Side-chain swaps in an antibody Fv against a DUF6883 protein

The target was the DUF6883 domain-containing protein from Sphingomonas: MARLSGGRLISEAKVTDYLLNPAHAVGRSKAAFFERFGFSVDRPVELLEALLAHPEANAVVDVAESAYGIKSVVQCRLDTPDGRNPCVRSVWFLETGSRLQRLVTAYPFQGG

The starting Fv, with heavy chain (HC) and light chain (LC) each numbered sequentially: VH: QVQLQQSGPELVRPGASVKMSCKASGYTSLFGGMHWVKQRPGQALEWIGMIIIYNGTATLNQKFRGKATLNVDKSSNTAYMQLSSLTSEDSAVYYCARPYGYNEYWGQGTTLTVSS VL: DIQMTQSPASLSASVGETVTITCRASENIGKLLTWYQQKQGKSPQLLVYNANKLAEGVPSRFSGSGSGTQFSLKINSLQPEDFGGYFCQHRKGSLYTFGGGTKLEVK

Here is the predicted structure of the unmutated complex.
């Protein structure tokens, strides 16, 4: 089972403005999901740390390559504050020439 | 390291308003929330509410609606709480607190005395 | 609002004893419970977050347990510095409620 390689980067804006932002047009269903499992925008470090750790405990299940970089999908269990630890996919992008994986998005996955 | 420094003690008359501050220093992230907590002498901690620093959205315990108003000034990294229509029931120590992963930062407290 | 019932309100114990403090939530809060210590004249300090995770620098003689509606803080082999106030708080949703507190006093 392959693990995501290299260093990892999550922008604080990705967490606060998107993944935990209930007013975000695209991300609000993700914010509702993460909030249901005990994450909150007043405590953004908890989600940031959980997502940084997600590739350490879980395997890469999909890879897409392009001229611009490599997109990798990590699945499944995410440690959550309420302890239910649902299956989540985190999506990471390694830009060509970069040594850092950047979080693109994260979302619930059923089927694990 | 974040340190929270609160404004000094206040002695005020009933019916007045007071505004107290909580200034964060050290690491200056604008993410997360600032919480406010009341404690009367020898009493339990009572959660007043929180304000999300980057957008100023406040959530109050219903008990404090109409009593407390929360604000934040991002440029000075300072949160404010105003208490209005003061009575002797408002005499307490007021804390600000900021959750942070494996730990939390708490201010030293601001003592409010409401006395005629 | 979620109500937190903390017990006992006060507790006397000797150095070296083991004590347990409990909190009950009026509805299921998962593991979204926090424990605080407050020494006399000081600000509260975080002891345990997410029911059973020790905050940085907290001695291993402290432990938290529980989920759902029933939670406990256990202090093994009490030390002189452990006497003081203890509070639980839930963190489910957008409103956070403290328990009534426990005074831990030297016998």
């Amino acid at each position: 089972m392959a693990r995501l390689s290299g260093g990892r980067l999550i922008s604080e804006a990705k967490v606060t403005d998107y993944l935990l932002n209930p007013a975000h047009a695209v991300g609000r269903s993700k914010a509702a999901f993460f909030e249901r499992f005990g994450f909150s925008v007043d405590r953004p470090v908890e989600l940031l740390e959980a997502l940084l750790a997600h590739p350490e405990a879980n395997a890469v299940v999909d890879v897409a390559e392009s001229a611009y970089g490599i997109k990798s999908v990590v699945q499944c269990r995410l440690d959550t504050p309420d302890g239910r630890n649902p299956c989540v996919r985190s999506v990471w992008f390694l830009e060509t020439g970069s040594r850092l994986q950047r979080l693109v998005t994260a979302y619930p996955f059923q089927g694990g | 390291q974040v340190q929270l420094q609160q404004s000094g003690p206040e002695l005020v008359r009933p019916g007045a308003s007071v505004k107290m501050s909580c200034k964060a220093s050290g690491y200056t992230s604008l993410f997360g929330g600032m919480h406010w907590v009341k404690q009367r002498p020898g009493q339990a901690l009572e959660w007043i509410g929180m304000i999300i620093i980057y957008n100023g959205t406040a959530t109050l315990n219903q008990k404090f609606r109409g009593k407390a108003t929360l604000n934040v000034d991002k440029s000075s990294n300072t949160a404010y709480m105003q208490l209005s229509s003061l009575t002797s029931e408002d005499s307490a120590v007021y804390y600000c607190a900021r959750p942070y992963g494996y730990n939390e930062y708490w201010g030293q407290g601001t003592t409010l005395t409401v006395s005629s | 609002d979620i109500q937190m019932t903390q017990s006992p309100a006060s507790l006397s114990a000797s150095v070296g004893e083991t004590v347990t403090i409990t909190c009950r939530a009026s509805e299921n809060i998962g593991k979204l419970l926090t424990w605080y210590q407050q020494k006399q004249g000081k600000s509260p300090q975080l002891l345990v977050y997410n029911a059973n995770k020790l905050a940085e620098g907290v001695p291993s003689r402290f432990s938290g347990s529980g989920s759902g509606t029933q939670f406990s803080l256990k202090i093994n082999s009490l030390q002189p510095e452990d006497f003081g106030g203890y509070f639980c708080q839930h963190r489910k949703g957008s409103l956070y409620t403290f328990g009534g507190g426990t005074k831990l006093e030297v016998k």

All structures were predicted, and every outcome came from comparing computed interfaces rather than from measurement.

1. The first trial made the swap HC I52V in CDR-H2. Predicted binding was essentially unchanged, and the starting design remained the current lead. Isoleucine had rested against target V41 and D42, whereas the shorter valine reached only V41. Elsewhere, LC Y96 lost its hydrogen bonds to target D42 and R43 while HC E104 gained a salt bridge to that arginine, so the losses and gains may have cancelled.

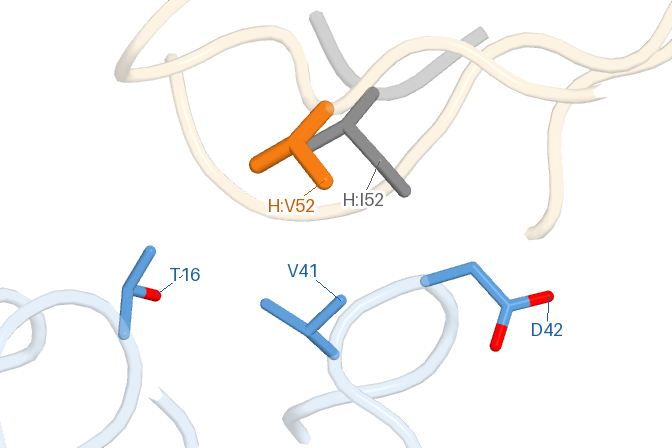
HC I52V beside target T16, V41 and D42, with the old side chain in gray, the new one in orange and target residues in blue. The close-ups each come from a single predicted structure, whose polar contacts are dashed; only those that persist from model to model count as bonds in the text.

2. HC G33S, in CDR-H1, was predicted to be strongly deleterious and was dropped. The glycine had made a backbone-to-backbone hydrogen bond with target D42, and with serine the Fv could not be placed reliably. Such a close main-chain approach probably leaves little room for a side chain.

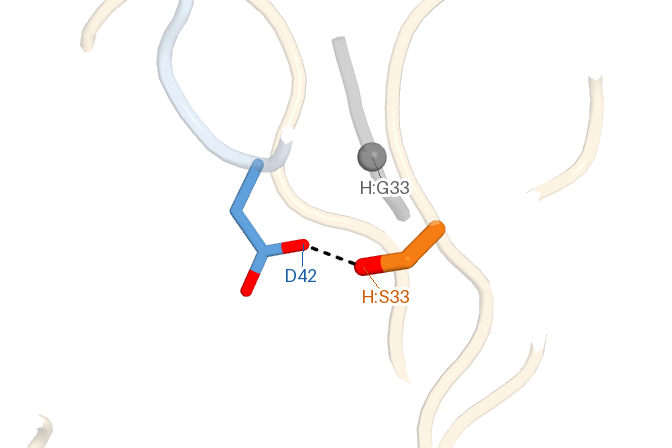
HC G33S with target D42.

3. HC G32M in CDR-H1, HC Y102N in CDR-H3 and LC Y96R in CDR-L3 came together. By the model, this variant was far less likely to bind, and it was discarded. LC Y96 had hydrogen-bonded to target D42 and R43, while the two HC residues had only grazed the surface. An arginine near target R43 could have been repelled, but without a dependable structure no single swap could be blamed.

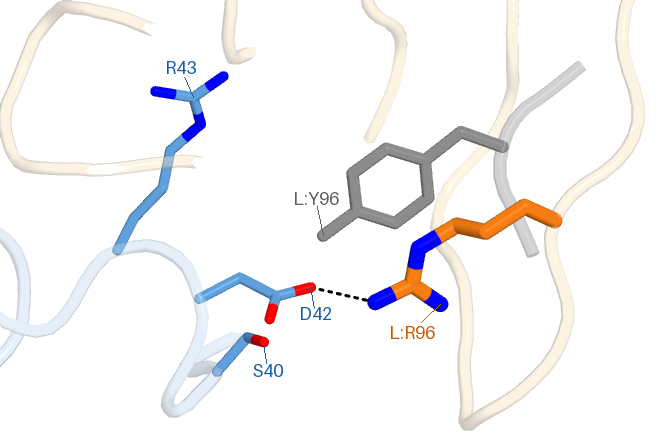
LC Y96R near target S40, D42 and R43.

4. Pairing HC I52Y with HC Y102F sharply reduced predicted binding, so the current lead stood. No convincing binding mode emerged. HC I52 had sat against target V41 and D42, where a tyrosine ring may have been too bulky, while HC Y102 had only brushed target E49. This trial alone could not separate the two swaps.

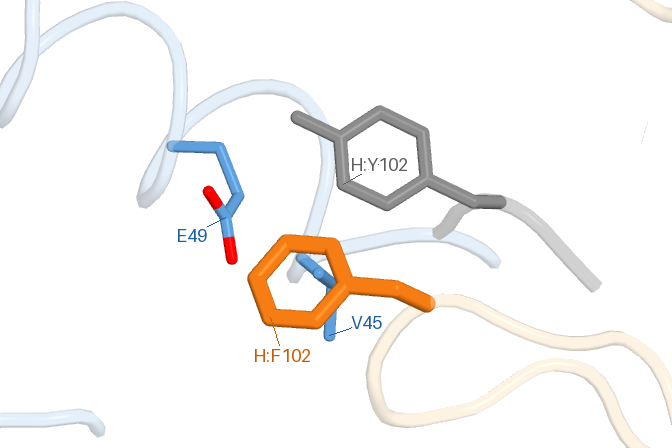
HC Y102F, laid onto the earlier design's pose, with target V45 and E49.

5. HC Y27L in CDR-H1, HC Y102F and LC Y96V were combined. The variant was superior by the score and became the current lead. HC F102 now packed against target V45, E46 and E49, plausibly because a ring without a hydroxyl settled more easily on the valine and the glutamates' aliphatic stems. HC Y100 lost its contact with that helix, and LC V96 gave up the tyrosine's hydrogen bonds to target D42 and R43. However, HC E104 formed a salt bridge with target R43, and LC R91 gained one with target E46 plus a hydrogen bond to the target G38 backbone. HC position 27 stayed off the interface. Credit could not be divided, but the tolerance of phenylalanine here pointed toward HC I52Y as the trouble in trial 4.

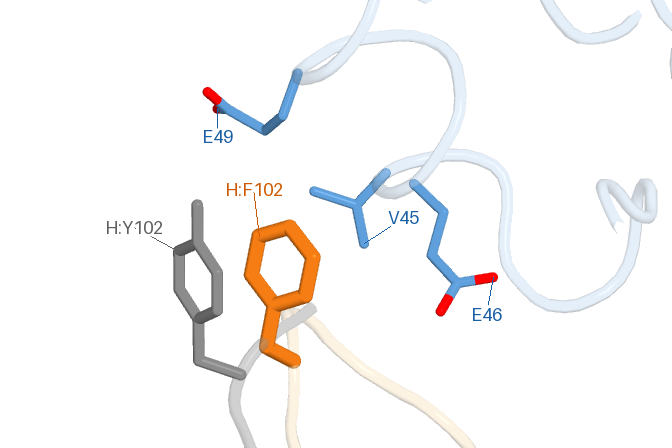
HC Y102F beside target V45, E46 and E49.

6. HC F102G with LC G93L, in CDR-L3, was predicted to diminish binding greatly, and neither swap was kept. Glycine removed the ring that had covered target V45, E46 and E49, while leucine added bulk where LC G93 had skimmed target E35 and S40. Either could have mattered, and the modelled complex was too uncertain to say which.

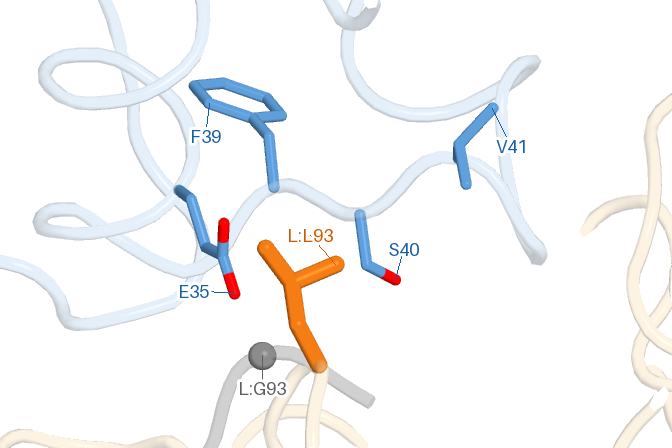
LC G93L, superimposed on the earlier design's pose, with target E35, F39, S40 and V41.

7. The next trial introduced LC G30Y in CDR-L1 and LC G93N. Predicted binding improved, and both passed into the current lead. Where glycine had scarcely reached target D82, LC Y30 lay against D82 and R84 and hydrogen-bonded to the latter. Tyrosine suits such a charged loop, offering both a flat face and a polar tip. LC N93 only grazed target E35, which made the tyrosine the likelier contributor, though it was not tested alone. The CDR-H3 backbone also gained hydrogen bonds to target R43, and LC R91 traded its bond to target G38 for a salt bridge with D42.

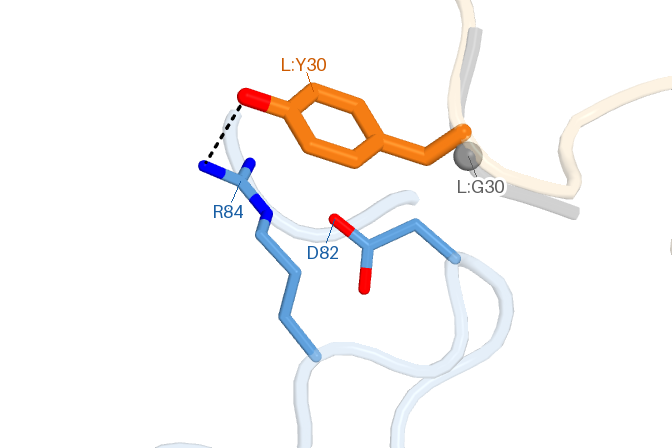
LC G30Y with target D82 and R84.

8. LC S94K, a lone swap in CDR-L3, was predicted to be beneficial and was carried forward. Serine had made glancing contact with target S40, and lysine made equally light contact with target E35. Attraction to this acidic surface may have helped, but the direct contacts did not explain the gain. Meanwhile, LC R91 returned from target D42 to G38 and packed against R43, and the recent CDR-H3 backbone bonds disappeared.

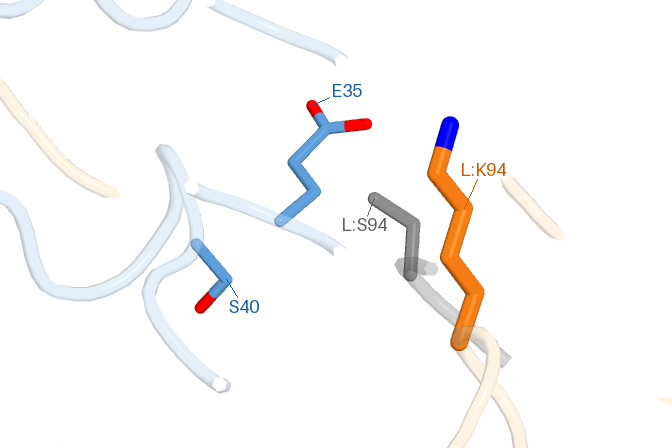
LC S94K near target E35 and S40.

9. HC F102S and LC Y30L together were inferior to the current lead by the score and were set aside. LC L30 still rested on target D82 and R84, but HC S102 lost the packing along target V45, E46 and E49, keeping only a faint touch on E49. That loss seemed the likelier cause, although the swaps were not separated. New contacts from HC F31 to target V15, P44 and V45 evidently did not compensate.

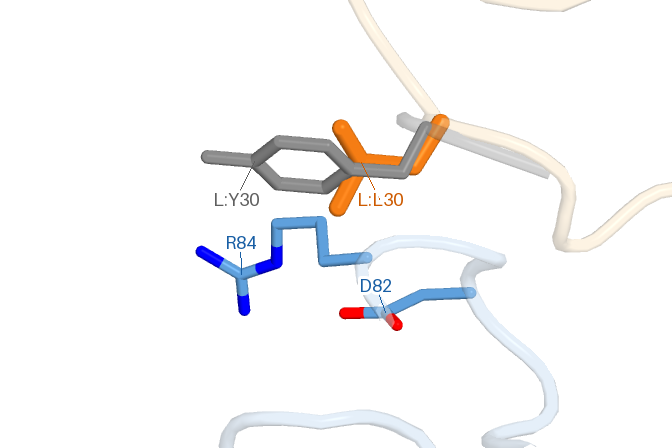
LC Y30L beside target D82 and R84.

10. With HC S29G in CDR-H1, HC Y54F in CDR-H2 and LC L32G in CDR-L1, predicted binding was reduced, and the current lead stayed. HC G29 lost the serine's hydrogen bond to target E12. HC F54 packed against target T16 and D17 but lacked the hydroxyl that had bonded to the T16 backbone. LC G32 gave up nearly all of leucine's contact with target G38, P81 and D82, and LC R91 shifted from target G38 and E46 to D42. Any of these losses could have contributed.

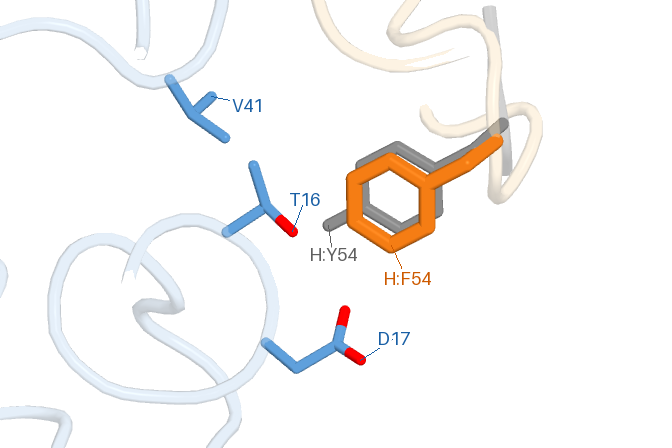
HC Y54F with target T16, D17 and V41.

11. LC N50R, in CDR-L2, was predicted to be neutral and was not adopted. The asparagine's hydrogen bond to target E46 became a salt bridge, packing against target P81 persisted, and HC Y54 gained a hydrogen bond to target D17. Since LC R91 already paired with target E46, a second positive charge may have had little to add.

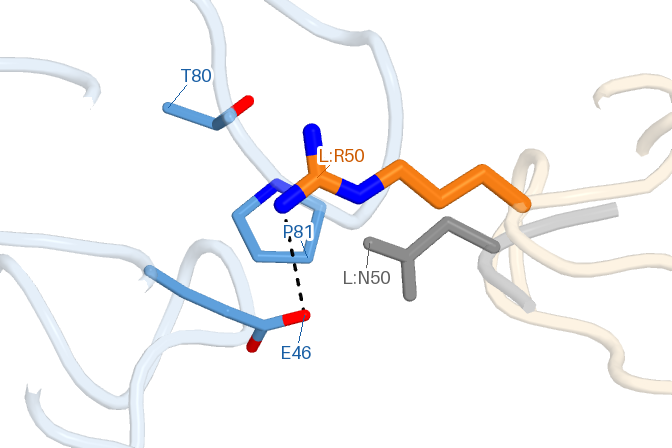
LC N50R near target E46, T80 and P81.

12. HC S29T, HC Y54T and HC F102L left predicted binding about the same, so the current lead was retained. HC T29 no longer hydrogen-bonded to target E12, and HC T54 fell out of contact with target T16. HC L102, however, covered target V45, E46 and E49 as phenylalanine had. This suggested that the helix needed hydrophobic bulk more than aromaticity, and that the lost hydrogen bonds were dispensable.

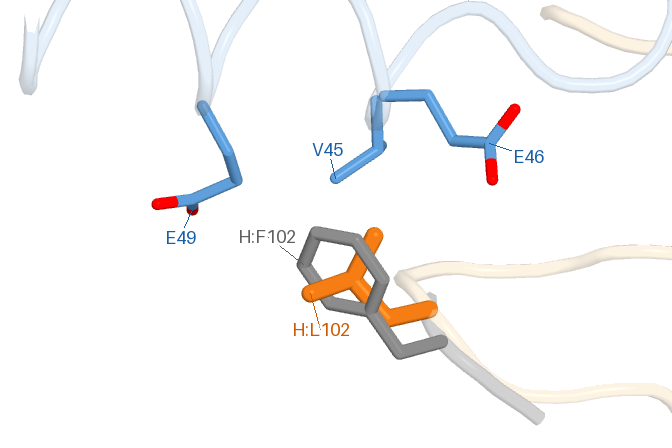
HC F102L beside target V45, E46 and E49.

13. LC L32A on its own made the Fv less likely to bind, by the model, and was rejected. Alanine still touched target D82 but could not reach G38 or P81. As in trial 10, LC R91 left target G38 and E46 for D42. The leucine therefore appeared both to fill the space between two target loops and to help position that arginine.

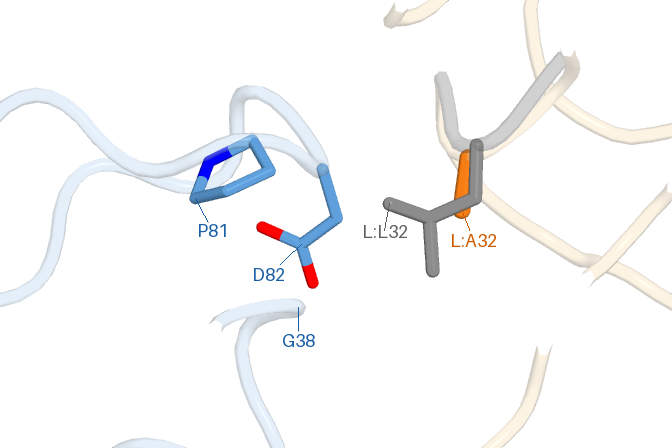
LC L32A with target G38, P81 and D82.

14. HC G33S was combined with LC N50P and, in CDR-L3, LC R91P. The variant was far inferior by the score and went no further. HC S33 lost the main-chain bond to target D42, consistent with trial 2. LC P50 kept contact with target P81 but lost the bond to E46, and LC P91 retained none of the arginine's interactions with target G38, R43 and E46. The prolines might also have distorted their loops, and each swap's share remained unknown.

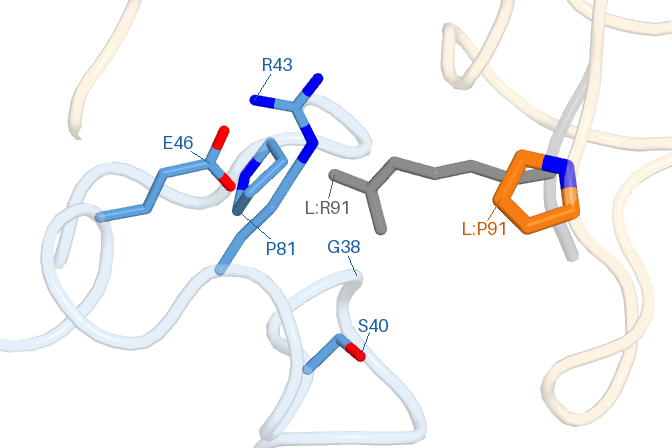
LC R91P with target G38, S40, R43, E46 and P81.

15. HC G32R, together with LC K31L and LC L32I in CDR-L1, was predicted to diminish binding severely and was not kept. LC L31 preserved the lysine's backbone bond and packing with target D82, while LC I32 held target P81 and D82 but lost G38. HC R32 pressed against target P44, and its neighbours let go: HC S29 of target E12, HC F31 of target A13, and HC G33 of the target D42 backbone. The arginine's bulk may have displaced CDR-H1, although its effect was not isolated.

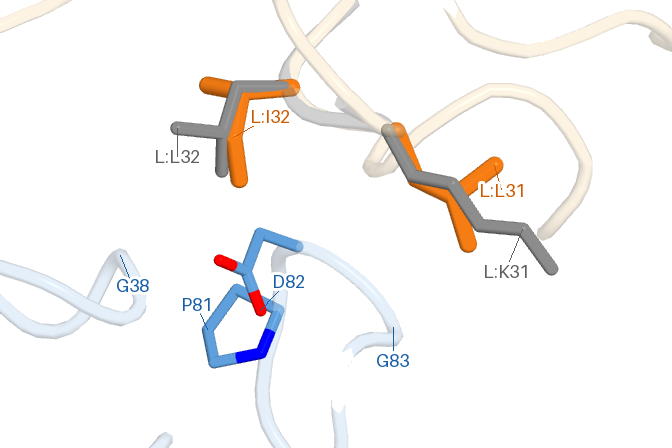
LC L32I and LC K31L beside target G38, P81, D82 and G83.

The best design overall came from trial 8 and carried HC Y27L and Y102F with LC G30Y, G93N, S94K and Y96V. Its interface was modelled with confidence, and its predicted binding was greatly improved over the start.

Final sequence: VH: QVQLQQSGPELVRPGASVKMSCKASGLTSLFGGMHWVKQRPGQALEWIGMIIIYNGTATLNQKFRGKATLNVDKSSNTAYMQLSSLTSEDSAVYYCARPYGFNEYWGQGTTLTVSS VL: DIQMTQSPASLSASVGETVTITCRASENIYKLLTWYQQKQGKSPQLLVYNANKLAEGVPSRFSGSGSGTQFSLKINSLQPEDFGGYFCQHRKNKLVTFGGGTKLEVK

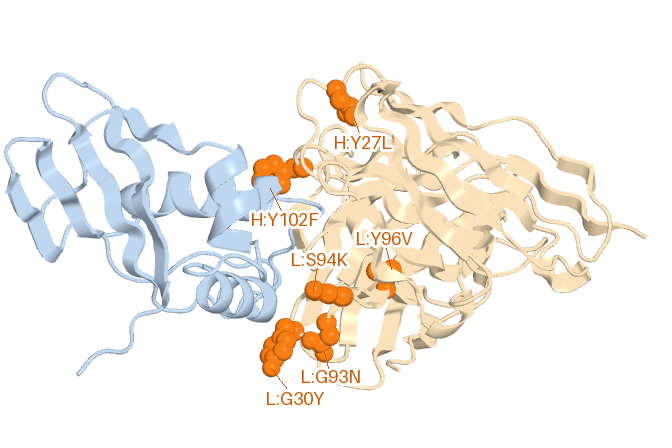
The whole final complex, with the target in pale blue, the Fv in pale orange and side chains that differ from the start as orange spheres.

Taken together, the predictions favored a close fit around the target's V41–R43 loop, with glycine at HC 33 for the backbone bond, HC H35 bonding to target D42, a modest aliphatic residue at HC 52, and HC E104 opposite target R43. The target's V45–E49 helix was best served by phenylalanine or leucine at HC 102, while HC F31 covered target E12, A13 and T16. Along the target's P81–R84 loop, the model preferred leucine at LC 32 and probably a large residue such as tyrosine at LC 30. It also favored lysine at LC 94 and designs in which LC R91 paired with target E46, though extra charge at LC 50 added nothing evident. The clearest changes to avoid were adding a side chain at HC 33 and shrinking LC 32. Combined swaps also argued, less directly, against bulk at HC 32 or 52, small residues at HC 102, and proline at LC 50 or 91.